The binder covers a mostly helical surface of outer dynein arm-docking complex subunit 4 from Aculeata, where tyrosines and aliphatic side chains lie among charged ones. The structures are computed rather than measured, so read every effect on binding as a prediction.

Target sequence: MGTRDIKQSLKMKQKQDRNLQLPEDTEPTAMLALGLREMRIGDVMVAMNCINKALDLEPNDRNALIARSKCNLLLGESQKALQDAENALQHKMRNANMAEAIYCKAEALYYLGDYEMSLVYYYRGMRIRPEYGQFRLGVQKAKDAIKNMLHKESDNMYRT

Starting minibinder, 81 residues: DEIPAAAIFLFVFSENEEIQKEFEKIAKKKTKKNSDFKKLFNEIEDKFKKARKEAERGNEAPLLAVKDEAADKTEDIEEKQ

Residues numbered above 100 belong to the target, and all others mentioned belong to the binder. Each variant is made from and compared with the parent, the best design so far.

Q: Does the E2→K variant lose affinity for the target?

A: Yes, much predicted affinity is lost, and the parent stays. This charge reversal in helix 1 leaves no reliable binding pose. E2 has no stable target contact, so the contacts do not explain the loss.

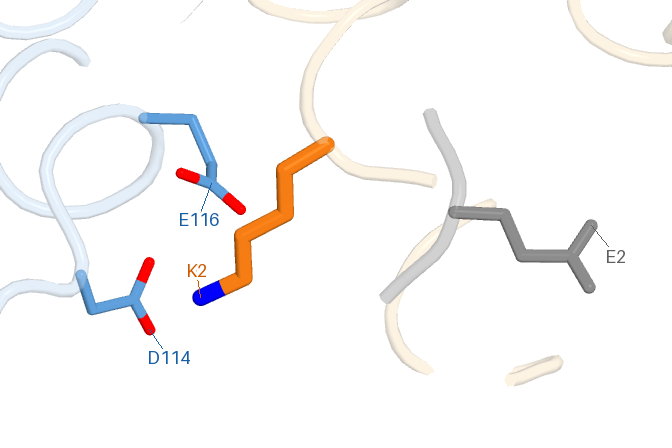
E2→K overlaid on the parent's pose near D114 and E116, with the old side chain gray, the new one orange and target residues blue. Throughout, dashed lines are the polar contacts of just the one model drawn; the text follows the consensus of the predictions, so the two can differ.

Q: Does the variant with P4→A, E75→G and E78→R hold the target more tightly?

A: Seemingly not; its modelled grip loosens greatly, and it is dropped. In the parent, P4 grazes E116 and M149, while E78 on helix 4 sits near the like-charged D114 and E116. E75 hydrogen-bonds to Y121 and forms a salt bridge with R124. Glycine can do neither, which may be why no pose is convincing, though the three mutations are not separated.

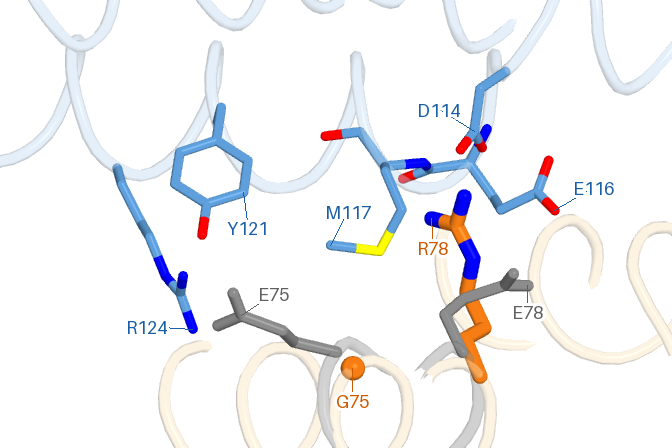
E78→R and E75→G overlaid near target D114, E116, Y121 and R124.

Q: Is binding preserved in the A7→D variant?

A: No, it is predicted to be sharply reduced, so A7 stays. This helix 1 alanine rests against L150, whereas the variant has no dependable placement. Burying a carboxylate beside leucine is probably costly.

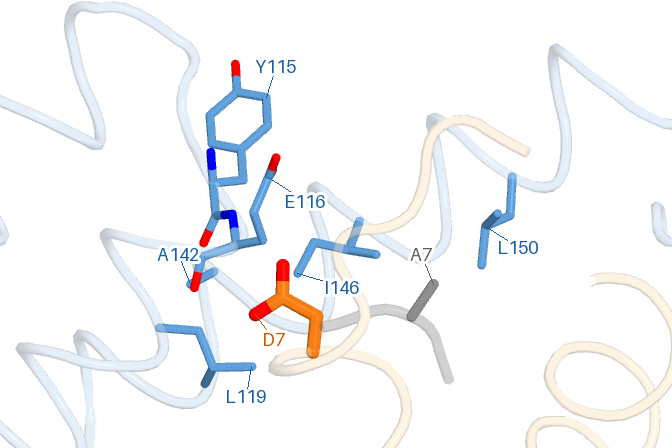
A7→D overlaid near target E116, I146 and L150.

Q: What is the call on F23→G: keep, cut or indifferent?

A: Cut; predicted binding is far worse. F23 on helix 2 lies against K147, and without its ring the pose becomes uncertain. Glycine may also destabilize the helix.

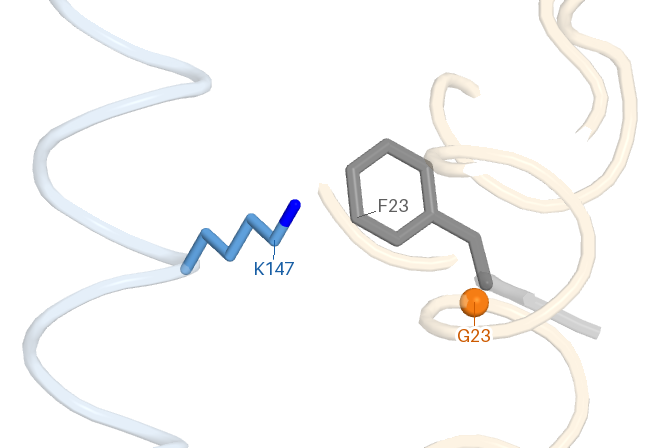
F23→G overlaid beside target K147.

Q: In the model, do F13→I and K29→T tighten or loosen the complex?

A: They tighten the modelled complex, and both carry forward. F13 on helix 1 contacts Y123 and makes a backbone hydrogen bond to K143; I13 instead nestles against L119 and K143. Position 29 on helix 2 has no lasting contact either way. Repacking at 13 is a plausible cause, but neither mutation is tested alone.

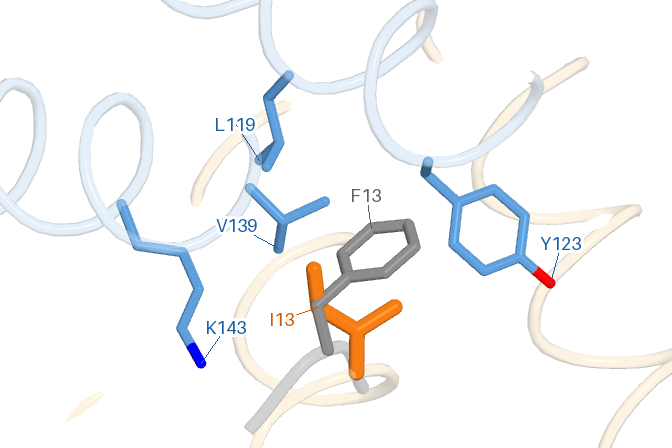
F13→I among target L119, Y123, V139 and K143.

Q: Judge the I19→Q variant: does binding drop?

A: No, predicted binding climbs steeply, making this the parent. I19 on helix 2 only brushes K147, and Q19 brushes both K143 and K147. Meanwhile, loop residue E15 gains a salt bridge with K143. A polar amide may suit these lysines better than isoleucine does.

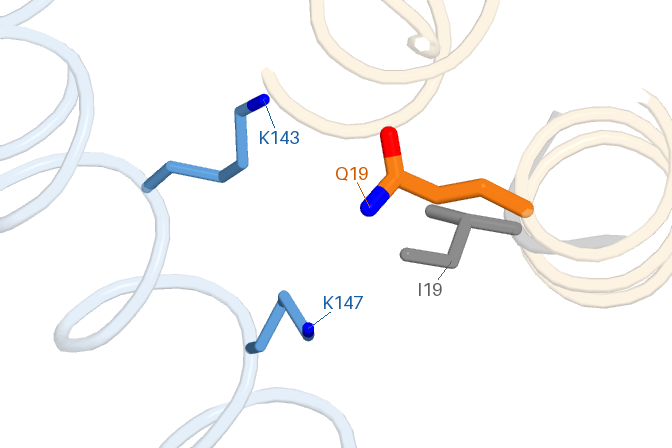
I19→Q beside target K143 and K147.

Q: Does the variant with E15→Y, A71→R and D72→W lose affinity?

A: Yes, the computed loss is large, and the parent stands. No clear pose emerges. Tyrosine removes the charge that pairs E15 with K143, and arginine may crowd the spot where A71 on helix 4 meets Y123. D72 has no firm contact in this parent. Any of the three could contribute.

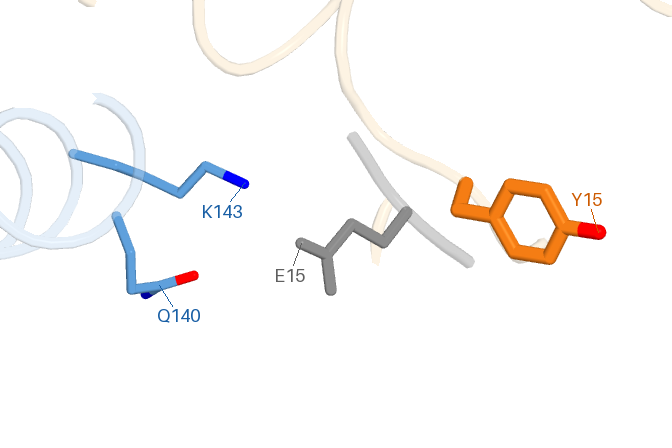
E15→Y overlaid near target Q140 and K143.

Q: Does the variant with L10→Y, F23→Y and D68→L hold on more tightly?

A: Seemingly not; its predicted grip is far looser, and it is discarded. In the parent, L10 on helix 1 fits against L119, K143 and I146, F23 meets K147, and D68 on helix 4 pairs with R127. Added hydroxyls at packing sites, the missing acid or both could explain why the variant cannot be placed reliably.

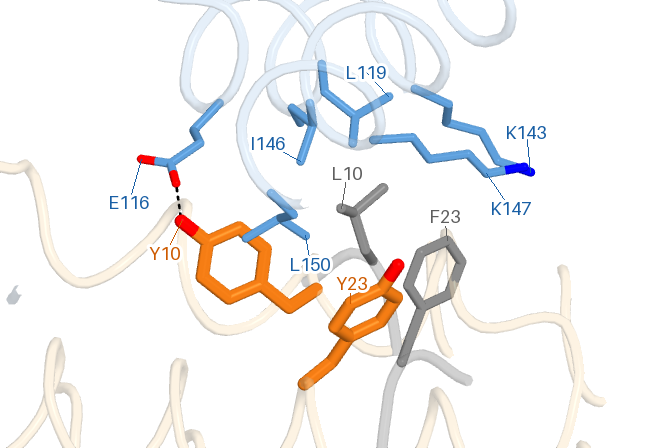
L10→Y and F23→Y near target L119, K143, I146 and K147.

Q: Is binding preserved with F9→L, L10→Y and E75→F?

A: No, modelled binding is greatly reduced, so the parent remains. On helix 1, L9 retains the contacts of F9 with V120 and Y123, while Y10 additionally reaches L150 and hydrogen-bonds to the K147 backbone. F75 leans on R124, which E75 only grazes in this parent, and D72 gains a salt bridge with R127. However, F23 loses K147. Tyrosine may displace it, but these mixed changes do not readily explain so large a loss.

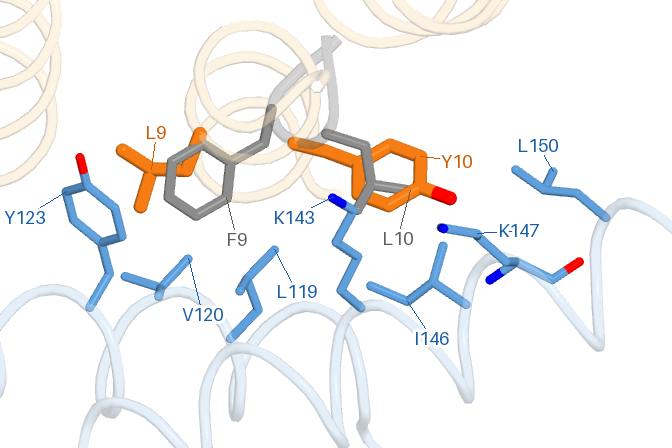
L10→Y and F9→L near target V120, Y123, K147 and L150.

Q: Keep, cut or indifferent: I26→M with E78→L?

A: Cut; computed binding worsens greatly, and the binder adopts a different pose. I26 on helix 2 touches L150, but M26 has no steady partner. Position 78 has none before or after. Losing the hydrophobic contact may matter, though neither mutation is isolated.

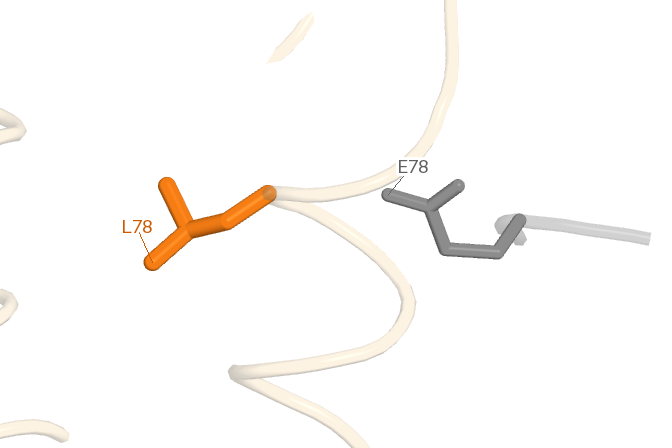
E78→L with the parent overlaid on the variant's pose and no target residue close enough to draw.

Q: In the model, do D1→M and I3→L tighten or loosen the complex?

A: They tighten the modelled complex, and both are kept. Position 3 on helix 1 moves from E116 to L150, while I26 gives up L150. The terminal residue makes no persistent contact in either form. A leucine pair seems a better chemical match, although the credit cannot be divided.

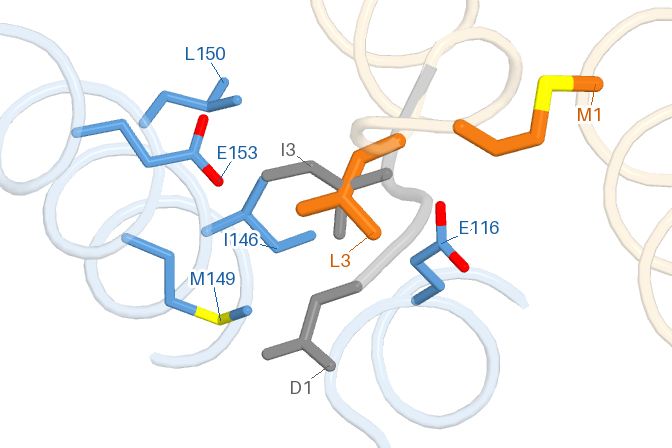
I3→L and D1→M with target E116, L150 and E153.

Q: Judge the variant with L3→G, E22→Q and E75→F: does binding drop?

A: Yes, predicted binding drops steeply, and the variant is set aside with its pose unresolved. Glycine removes the side chain touching L150, and phenylalanine cannot reproduce the polar bonds E75 makes here with Y121 and R124. Either seems a likelier cause than the change at E22 on helix 2, which only skims K147 and H151.

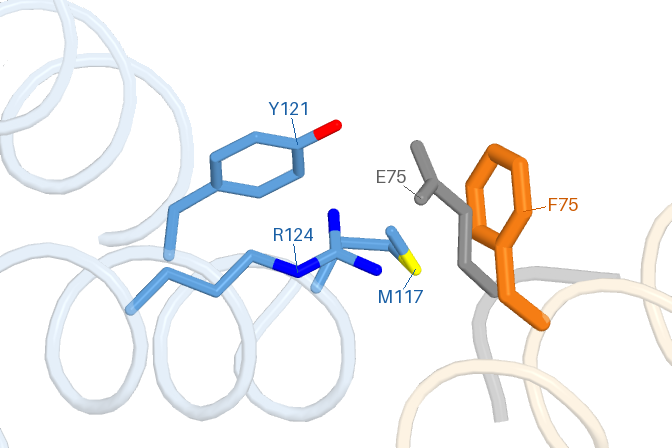
E75→F overlaid near target M117, Y121 and R124.

Q: Does the variant with E2→K, F9→L and I13→F lose affinity?

A: No, it gains predicted affinity and becomes the parent. F13 keeps the contacts of I13 with L119, Y123 and K143, adding V139 and a backbone hydrogen bond to K143. Position 9 retains V120 but trades L119 and Y123 for E116. Position 2 grazes E116 instead of L150 and E153.

Elsewhere, L10 reaches K147, I26 replaces L3 at L150, and L64 gains a backbone hydrogen bond to Y123, while A6 leaves E116 and K30 loses a salt bridge with E153. E2→K alone scores poorly in the starting design, so its effect apparently depends on the surrounding sequence.

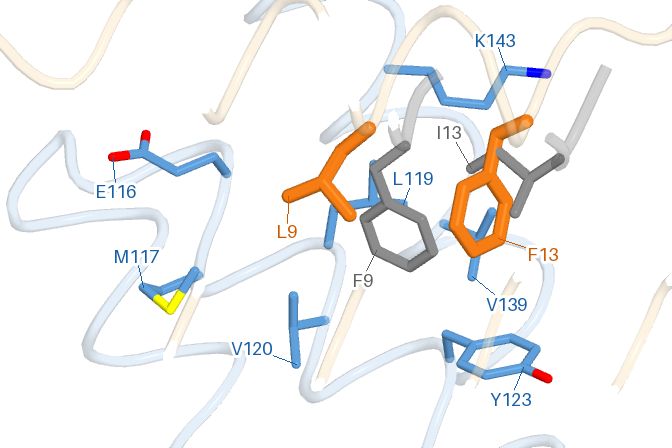
I13→F and F9→L among target E116, V120, Y123, V139 and K143.

Q: Does the variant with L10→F and F23→Q hold on more tightly?

A: Seemingly not; its computed grip is much weaker, and neither mutation is kept. L10 contacts K143, I146 and K147, and F23 also meets K147. The variant finds no trustworthy pose, perhaps because a ring crowds position 10 or glutamine offers less nonpolar surface at 23.

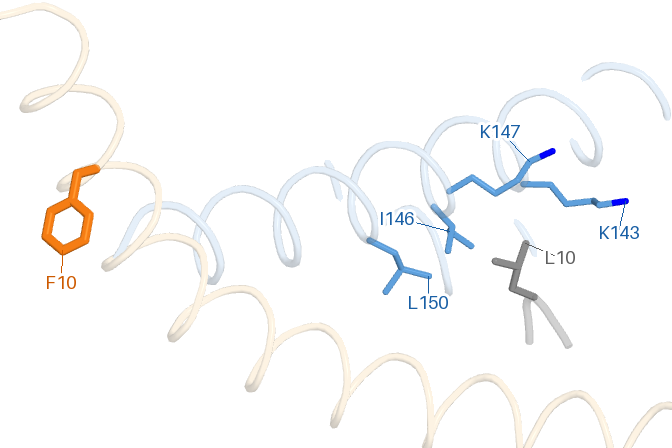
L10→F overlaid near target K143, I146, K147 and L150.

Q: Is binding preserved in the A71→L variant?

A: No, it falls sharply in the model, so alanine stays. A71 sits against V120, whereas L71 meets Y123, R124 and R127 in a shifted pose. On helix 1, L3 and A6 leave E153 and I146 for E116, which L9 loses. Leucine is probably too bulky for the original fit.

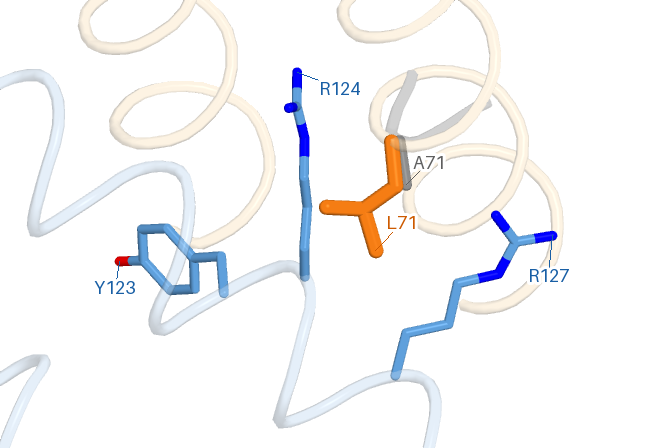
A71→L near target Y123, R124 and R127, with the parent overlaid on the variant's pose.

Q: What is the call on L10→A: keep, cut or indifferent?

A: Indifferent; predicted binding is about flat, and the parent is retained. L10 rests against K143, I146 and K147, while A10 merely brushes I146 and L150. K30 loses L150, but A7 and F23 gain it, and E22 hydrogen-bonds to H151. These neighbors may compensate for the smaller side chain.

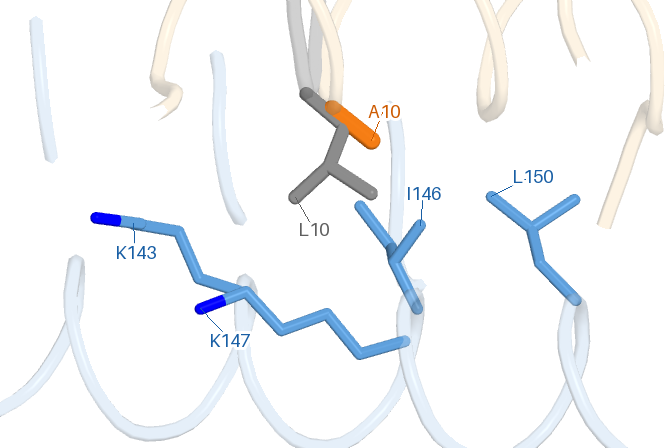
L10→A near target K143, I146, K147 and L150.

The best design overall carries D1→M, E2→K, I3→L, F9→L, I19→Q and K29→T. It is predicted to bind far better than the start, with a confidently modelled interface.

Final sequence: MKLPAAAILLFVFSENEEQQKEFEKIAKTKTKKNSDFKKLFNEIEDKFKKARKEAERGNEAPLLAVKDEAADKTEDIEEKQ

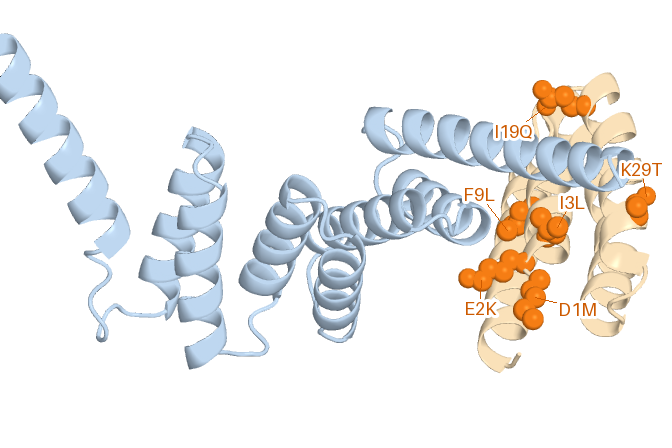
The final complex, with the target pale blue, the binder pale orange and side chains that differ from the start as orange spheres.

The predictions favor a nonpolar face on helices 1 and 2: L9 against V120, F13 among L119, Y123, V139 and K143, F23 against K147, and I26 against L150. Position 10 accepts leucine or alanine. Near the target's lysines, they favor polar glutamine at 19, the only gain traced to a single mutation, and an acid at 15. On helix 4, they favor a small residue at 71 and acids at 68, 72 and 75 to pair with R127 and R124.

The predictions argue against aspartate at 7, glycine at 23 and leucine at 71. Aromatic residues at 10 and removal of the acids at 15, 68, 72 or 75 also look unfavorable, though that evidence comes only from combined mutations.